# Tuning an antibody Fv against EthD

The target is the ethyl tert-butyl ether degradation protein EthD from Actinomycetes.

Target sequence: MADKFIQIVFSNPLDGKDDEFNDWYDNVHIPDLLSIPGMLSAQRYNLKDAQIYHAEGSTAPAHRYAVIYEMEGDVNAILGKIQEGVAAGQITMADCLDMSSWQLSFWTARSSEVNA

Starting Fv, with heavy (HC) and light (LC) chains each numbered sequentially: VH: EVQLVESGGGLVQPGGSLRLSCAASGFTFSDYNMNWVRQAPGKGLEWVGEIGAKFFDYTTHYAESVKGRFTISRDDSKNSLYLQMNSLKTEDTAVYYCARIPNWFFELLFNDYDGEPWGQGTTVTVSS VL: DIVMTQTPLSLSVTPGQPASISCKSSQSLRIFPGFNVLNWVLQKPGQSPQRLIYEATNRDSGVPDRFSGSGSGTDFTLKISRVEAEDVGVYYCMQYLLLVTFGQGTKLEIK

Co-folded model of the target and the binder:
């Protein structure tokens, strides 16, 4: 019934640029994106270390950082506003972002939350 | 193989109308913005306009020189792009190309390169 | 509208010599370093336009490595290190940041 959905973005900074990347993300990028109608909230995540990543035969995660946005409304209209903002210089893309690492996807709830 | 083939060009008098078509094949047509570009005899390339993919709700944009006179449309079920030209002027005489010009925002978001196919062109002559 | 200005408009080159074409935009085409929304397009005599360089510096598939693109922001250059007879035609820079605009074109001829 609700028209809410999430966006998950995985990304890395360029080597050695974590401090600059996190400063830009926290203080510039998220505020700029949250100013766009339909962007409801954002929460950033660090990769949590886990022994399973180091096990023989494992594949290490490709990303050190993620963000989950809550969104509502027409995803295409929201992306259009982001495109306009980038083209006008109102939404700045950081020099420290490794563009080859960037992955995004949109998701709707399949179910209600299930608790233990 | 990706192909774009224009048709519908011809001779028309000033003030007349003409409809151009572009048949697309070899790619998922509905996923792409499409463009019309023209070239007057002995002159450079001039962008005429665009129509957005389904994702962009088929939004159109036009060069100022044709706004109000030309209309771009598409039929995704027929993999076809159209240019309706009304109130034609002698300065509209040109070879008209359809082109699939990539969307830079999708290049940014998905880190994907795409080709930029152009058709062979169709000639429109506006003369008394 | 973003205005694209090319220089020179005509260039006559002895085979084997280098060629250089300048393109200037009326506003920045840079999204971030290494991502400039500018392409170079070649139209050979009697042919449809074809893209040579995308995002200012990347050669399209099948484009010889004697072609190179450089520049950022508002100033861009296409260079041909050793011009060959097959390189004749008209070269356009094209911005696609805000709608689409072409430069006037640079006609390359063999001297």
């Amino acid at each position: 019934m609700a028209d809410k959905f999430i966006q998950i973005v995985f990304s890395n900074p360029l080597d050695g640029k974590d401090d600059e990347f996190n400063d830009w993300y926290d203080n510039v990028h998220i505020p700029d994106l949250l100013s766009i109608p339909g962007m409801l909230s954002a929460q950033r995540y660090n990769l949590k270390d886990a022994q399973i990543y180091h096990a023989e035969g494992s594949t290490a995660p490709a990303h050190r950082y993620a963000v989950i946005y809550e969104m509502e409304g027409d995803v295409n209209a929201i992306l259009g506003k982001i495109q306009e903002g980038v083209a006008a210089g109102q939404i700045t893309m950081a020099d420290c972002l490794d563009m080859s690492s960037w992955q995004l996807s949109f998701w709707t709830a399949r179910s209600s939350e299930v608790n233990a | 193989e990706v192909q774009l083939v224009e048709s519908g060009g011809g001779l028309v008098q000033p003030g007349g109308s003409l409809r151009l078509s572009c048949a697309a094949s070899g790619f998922t047509f509905s996923d792409y913005n499409m463009n019309w570009v023209r070239q007057a005899p002995g002159k450079g390339l001039e962008w005429v306009g665009e129509i957005g993919a389904k994702f962009f709700d088929y939004t159109t944009h036009y060069a100022e020189s044709v706004k109000g006179r030309f209309t771009i449309s598409r039929d995704d079920s027929k993999n076809s792009l159209y240019l309706q030209m009304n109130s034609l002027k002698t300065e509209d005489t040109a070879v008209y190309y359809c082109a699939r010009i990539p969307n830079w925002f999708f290049e940014l978001l998905f880190n994907d390169y795409d080709g930029e196919p152009w058709g062979q062109g169709t000639t429109v002559t506006v003369s008394s | 509208d973003i205005v694209m200005t090319q220089t020179p408009l005509s260039l006559s080159v002895t085979p084997g010599q280098p060629a250089s074409i300048s393109c200037k935009s009326s506003q920045s085409l840079r999204i971030f370093p290494g991502f400039n929304v500018l392409n170079w397009v070649l139209q050979k005599p009697g042919q449809s336009p074809q893209r040579l360089i995308y995002e200012a510096t990347n050669r399209d598939s099948g484009v010889p490595d004697r072609f190179s693109g450089s520049g950022s922001g508002t100033d861009f250059t296409l260079k041909i290190s050793r011009v060959e007879a097959e390189d004749v035609g008209v070269y356009y820079c094209m911005q696609y940041l805000l709608l689409v605009t072409f430069g006037q074109g640079t006609k390359l001829e063999i001297k």

All structures and binding effects here are computed rather than measured.

## Candidate 1

The first substitution is LC P33K in CDR-L1, where the proline rests against target D95. The prediction is that it leaves affinity higher. Lysine keeps the contact and adds a backbone hydrogen bond to D95. Proline has no amide hydrogen to donate, so the gain may owe more to the backbone than to the charge. LC K33 is carried forward.

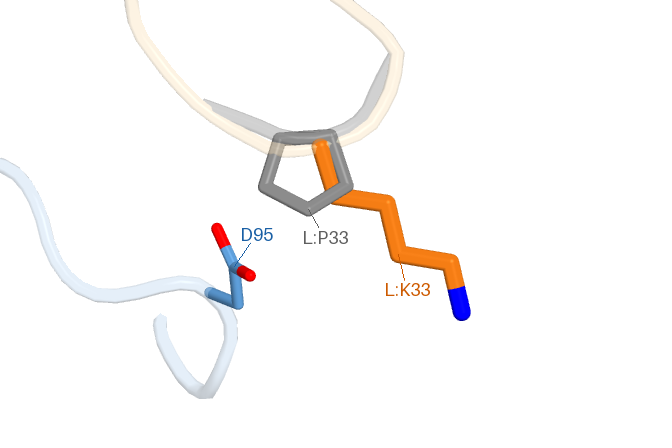
LC P33K beside target D95, with the old side chain gray, the new one orange and the target blue. Only one of the repeated predictions is pictured each time, with dashes for its possible hydrogen bonds; the discussion ignores those that don't recur across predictions.

## Candidate 2

Next, HC D57Y in CDR-H2 joins LC R30H/F32I. The aspartate has no stable partner, the arginine forms a salt bridge with target D95, and the phenylalanine lies against target M93 and M99.

The modelled interaction benefits, and all three substitutions are kept. HC Y57 hydrogen-bonds to target D74 and leans on N76, while LC H30 holds target D95 through a hydrogen bond. LC I32 adds target A94 and L97 to the old contacts, suggesting that a compact, branched side chain fits this largely nonpolar loop better. The individual contributions cannot be separated.

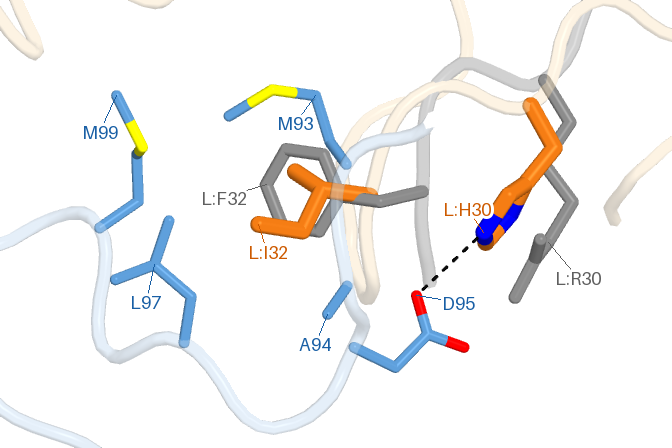
LC F32I and R30H with target M93, A94, D95, L97 and M99.

## Candidate 3

HC F55L/Y57W with LC H30F replaces the phenylalanine lying on target N76 and L79, along with the hydrogen-bonding partners of target D74 and D95. The set is expected to weaken the complex and is dropped. HC L55 makes a backbone hydrogen bond to target N76 but loses L79, and the new rings only graze the aspartates. The lost side-chain hydrogen bonds probably outweigh packing gained elsewhere.

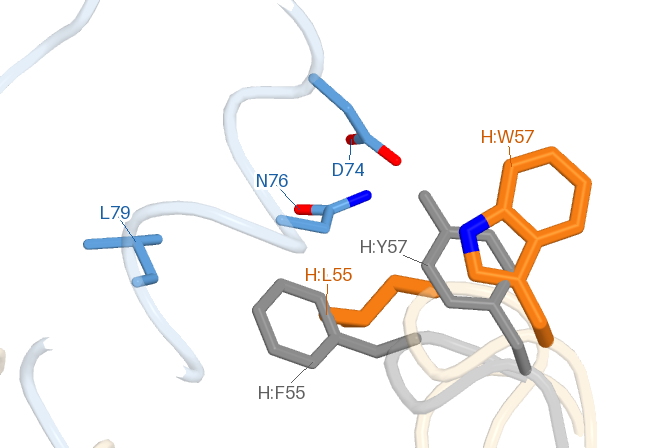
HC Y57W and F55L with target D74, N76 and L79.

## Candidate 4

HC Y57S with LC H30F/I32F changes the partners of target D74, D95 and the M93–M99 loop. Swapped into the best design so far, these impair predicted binding. Neither HC S57 nor LC F30 holds a steady contact, and LC F32 reaches only target M93 and M99. Serine is presumably too short, and phenylalanine lacks histidine's hydrogen-bonding nitrogens.

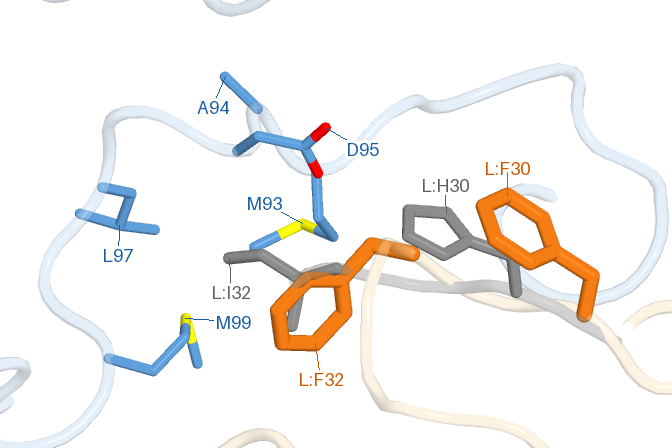
LC I32F and H30F with target M93, A94, D95, L97 and M99.

## Candidate 5

LC L98R replaces a CDR-L3 leucine that touches target A87. The variant is predicted to bind about as strongly as the best design so far, and is not adopted. Arginine contacts target A87 and A88 and forms a salt bridge with E84, a gain perhaps offset by the cost of desolvating and ordering it.

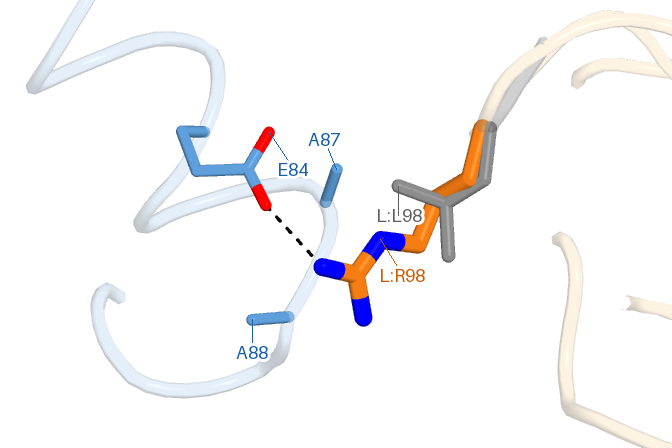
LC L98R with target E84, A87 and A88.

## Candidate 6

HC F55D/Y57L/L109F alters contacts with target D74, N76, L79 and L104, while LC I32P alters the contact with the target's M93–M99 loop. Together they leave computed affinity far lower, and no reliable pose emerges. A carboxylate near target D74 and L79 could be costly, as could a proline constraining CDR-L1.

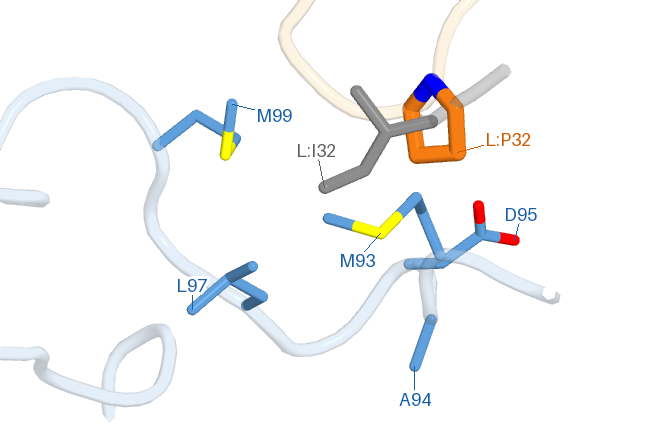
LC I32P with target M93, A94, D95, L97 and M99.

## Candidate 7

HC W104L/L108Y in CDR-H3 comes with LC L97I. The tryptophan covers Q83, V86 and A87 on a target helix, HC L108 meets target M99, and LC L97 meets target A87. The predicted interaction suffers badly, and the binding mode becomes uncertain. I suspect leucine cannot replace the broad indole surface, though that substitution is not tested alone.

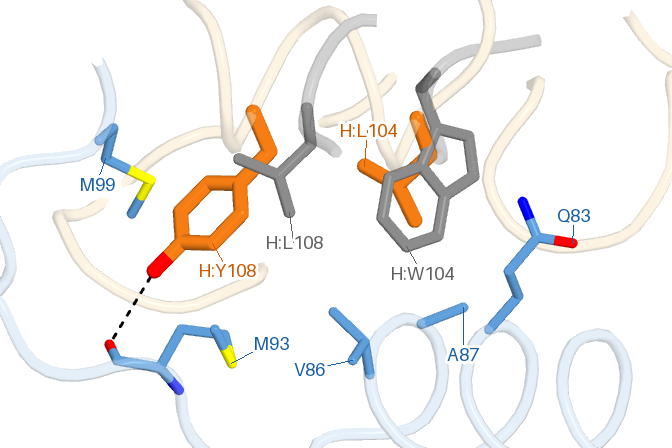
HC W104L and L108Y with target Q83, V86, A87, M93 and M99.

## Candidate 8

HC F55R/Y57Q/W104H with LC L97W changes the rings facing target D74, N76, L79 and the Q83–A87 stretch, plus a leucine on A87. This is expected to weaken the complex greatly. The Fv cannot be placed with confidence, plausibly because polar side chains replace so much hydrophobic surface.

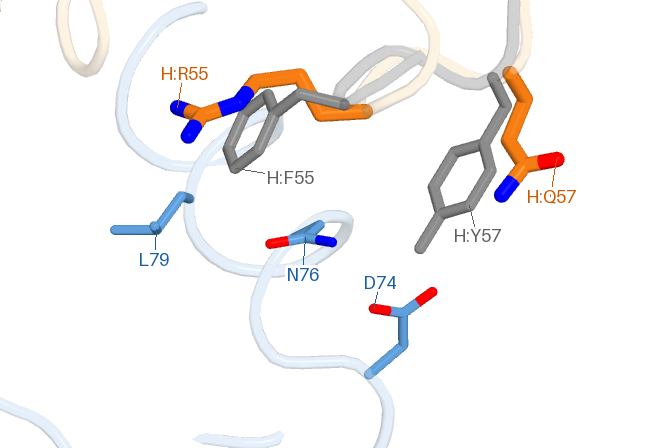
HC F55R and Y57Q, overlaid on the earlier design's pose, with target D74, N76 and L79.

## Candidate 9

HC G52Q adds a side chain at a CDR-H2 position with no lasting target contact. In the best design so far, it does not appreciably alter predicted binding, so glycine stays. The glutamine finds no partner either. HC F56 picks up target G80 while LC I32 loses target M93, shifts that may cancel.

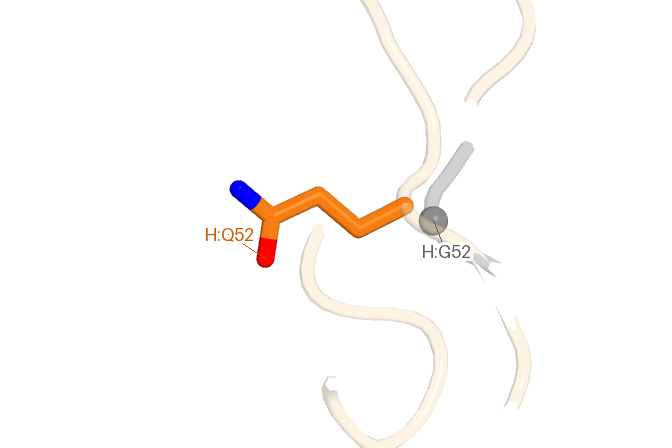
HC G52Q, with no target residue near enough to draw.

## Candidate 10

HC F55M/N103F/L108G replaces the ring on target N76 and L79, an asparagine brushing target Q83, and the leucine on target M99. The variant is predicted to bind far less strongly than the best design so far. There is no dependable pose to inspect, but glycine removes a packing side chain and may loosen CDR-H3.

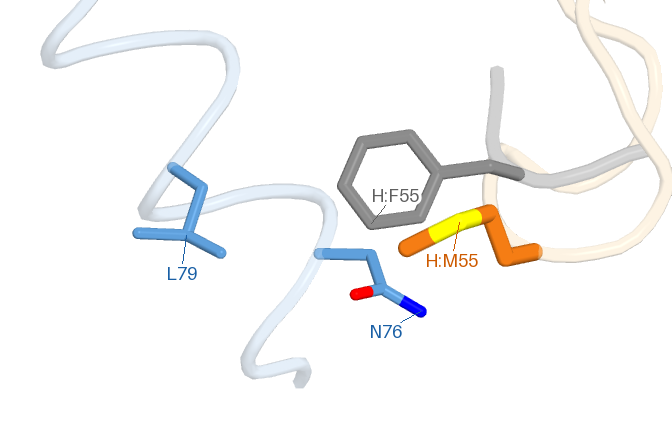
HC F55M with target N76 and L79.

## Candidate 11

Here HC N103Y/F105H accompanies LC H30N. HC F105 sits on target L79, I82 and Q83, HC N103 skims that same Q83, and LC H30 bonds to target D95. Modelled affinity ends up much lower, with no convincing pose. Histidine may be too polar for the helix's aliphatic patch, although the other substitutions could share the blame.

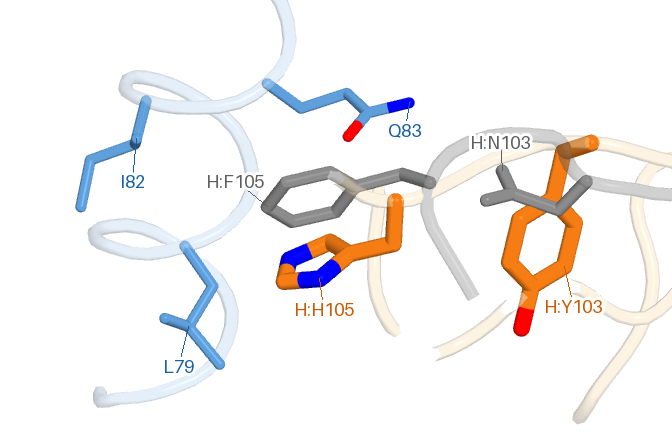
HC F105H and N103Y with target L79, I82 and Q83.

## Candidate 12

LC K33P restores proline where lysine touches target D95 and makes a backbone hydrogen bond to it. The computed interaction suffers. Proline still touches, but the bond disappears, LC I32 loses target A94 and L97, and HC F105 loses target L79. Read with candidate 1, this suggests that the bond helps seat CDR-L1.

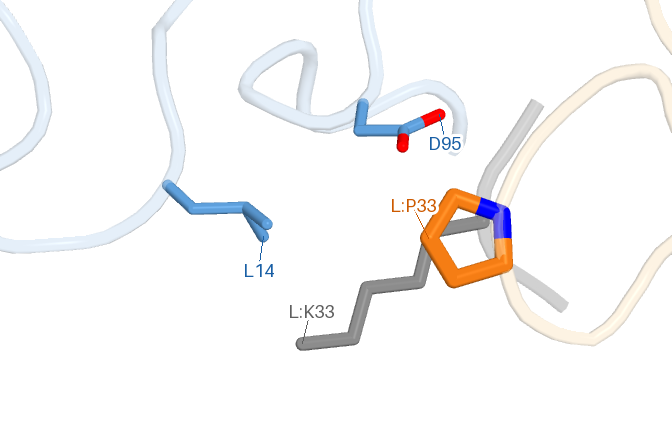
LC K33P with target L14 and D95.

## Candidate 13

HC L109I/N111D with LC I31N changes a leucine on target strand residue L104, an asparagine grazing target M99 and S100, and an isoleucine on target V86. The complex is expected to weaken sharply, and its geometry is unresolved. Losing nonpolar cover on V86 or adding negative charge near an acidic target might be responsible.

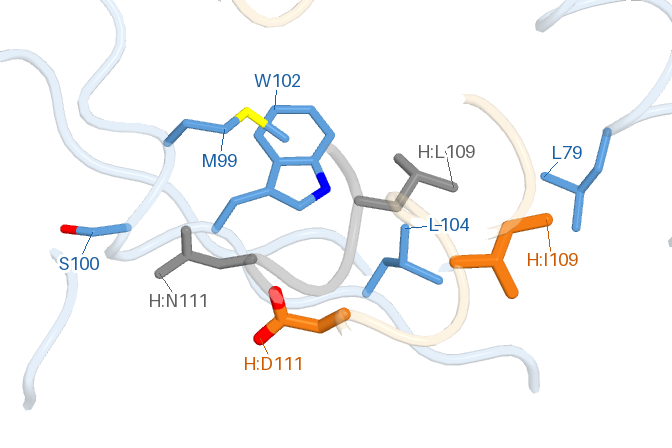
HC L109I and N111D, overlaid on the earlier design's pose, with target L79, M99, S100, W102 and L104.

## Candidate 14

HC F55W/L108H with LC L98M replaces the ring on target N76 and L79 and the leucines on target M99 and A87. Introduced into the best design so far, these severely impair predicted binding. Histidine and methionine keep their predecessors' partners, but HC W55 loses target L79 and scarcely reaches N76. HC F106 and L109 gain target L79 and W102, respectively. The indole may fit poorly, but the contacts do not explain so large a drop.

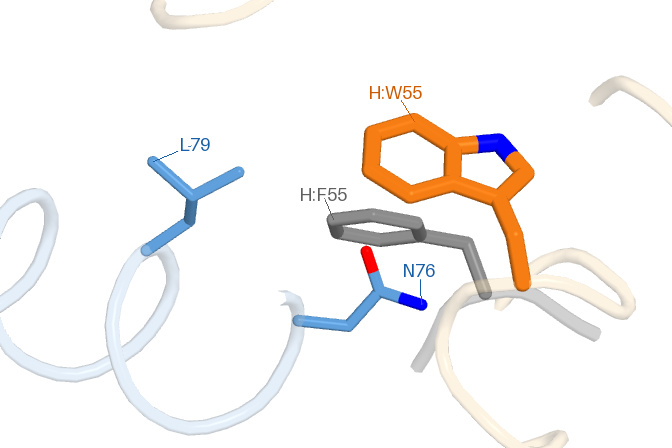
HC F55W with target N76 and L79.

## Candidate 15

HC N103Y with LC I32L/K33A/L97F affects a glancing contact with target Q83, the hold on the target loop around D95, and packing against target A87. The variant is computed to bind far less strongly than the best design so far. No trustworthy pose results; the larger rings may crowd the helix, or CDR-L1 may lose its fit.

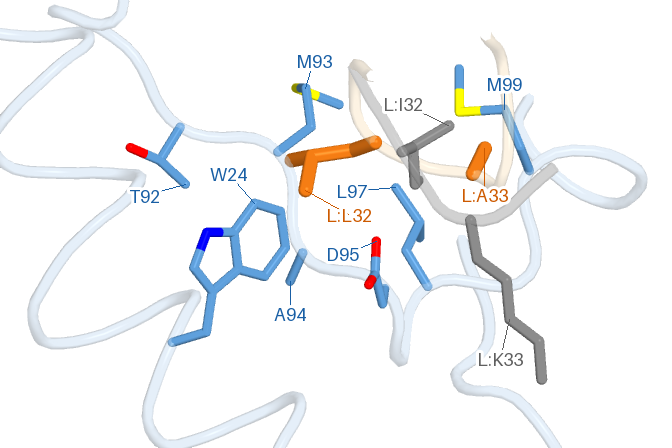
LC I32L and K33A, overlaid on the earlier design's pose, with target residues including M93, A94, D95, L97 and M99.

## Candidate 16

HC F55Y/F105S with LC L98Y replaces both phenylalanines on target L79 and a leucine on target A87. This leaves predicted affinity far lower, without a well-defined pose. Serine probably leaves target L79 and I82 uncovered, and neither tyrosine can be judged separately.

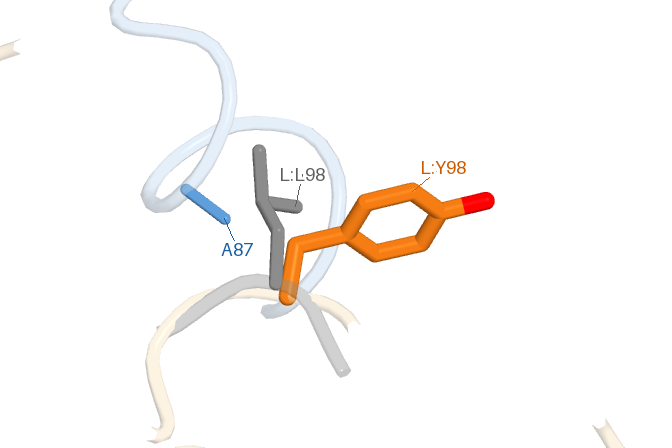
LC L98Y, overlaid on the earlier design's pose, with target A87.

## Candidate 17

HC K54E/D112K/E116M changes three charged CDR residues with no persistent target contact, and LC L98R again replaces the leucine on target A87. The predicted interaction benefits, and all four are kept.

The new HC residues also lack steady contacts. LC R98 lies against target A87 and A88, this time without the salt bridge, and LC I32 loses target M93. These contacts do not account for the gain. Since LC L98R alone is neutral, the HC substitutions probably contribute, perhaps through loop conformation or a more positive net charge facing an acidic target.

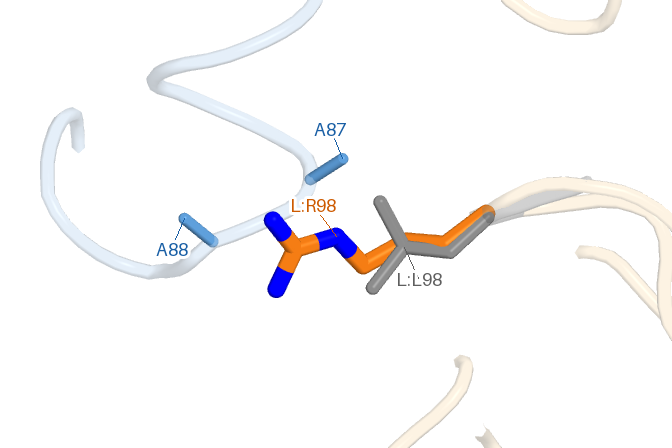
LC L98R with target A87 and A88.

## The final design and what EthD asks of a binder

Candidate 17 is the best overall and is predicted to bind far better than the start. It carries HC K54E/D57Y/D112K/E116M and LC R30H/F32I/P33K/L98R.

Final sequence: VH: EVQLVESGGGLVQPGGSLRLSCAASGFTFSDYNMNWVRQAPGKGLEWVGEIGAEFFYYTTHYAESVKGRFTISRDDSKNSLYLQMNSLKTEDTAVYYCARIPNWFFELLFNKYDGMPWGQGTTVTVSS VL: DIVMTQTPLSLSVTPGQPASISCKSSQSLHIIKGFNVLNWVLQKPGQSPQRLIYEATNRDSGVPDRFSGSGSGTDFTLKISRVEAEDVGVYYCMQYLRLVTFGQGTKLEIK

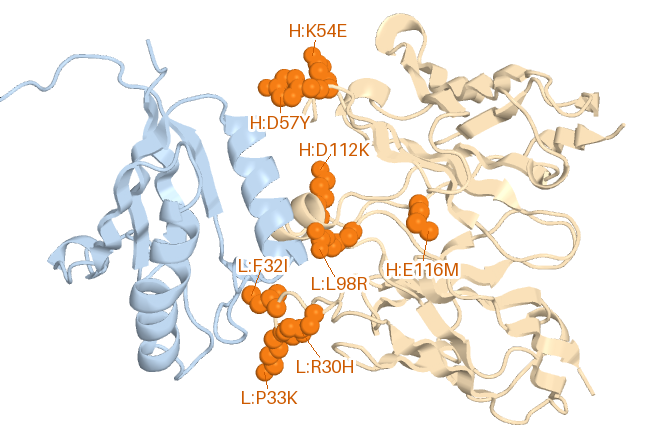
The whole final complex, with the target pale blue, the binder pale orange and side chains that differ from the start as orange spheres.

The predictions favor hydrophobic cover along the target's helical face: HC F55 on N76 and L79, HC F105 on L79, I82 and Q83, and HC W104 on Q83, V86 and A87. Aliphatic side chains surround these rings, with LC I31 on target V86 and M93, LC L97 on target A87, and HC L108 on target M99. LC position 98 accepts leucine or arginine.

On the target's loops, they favor hydrogen bonds to the aspartates, from HC Y57 to D74 and from LC H30 and K33 to D95, with a branched LC I32 against target A94, L97 and M99.

They disfavor proline at LC 33, losing those hydrogen bonds, and combinations that shrink the central aromatics or make them polar. Only the proline effect is isolated; the other warnings rest on grouped substitutions. Finally, a new salt bridge need not improve predicted binding, while charged positions outside the contact surface may still matter.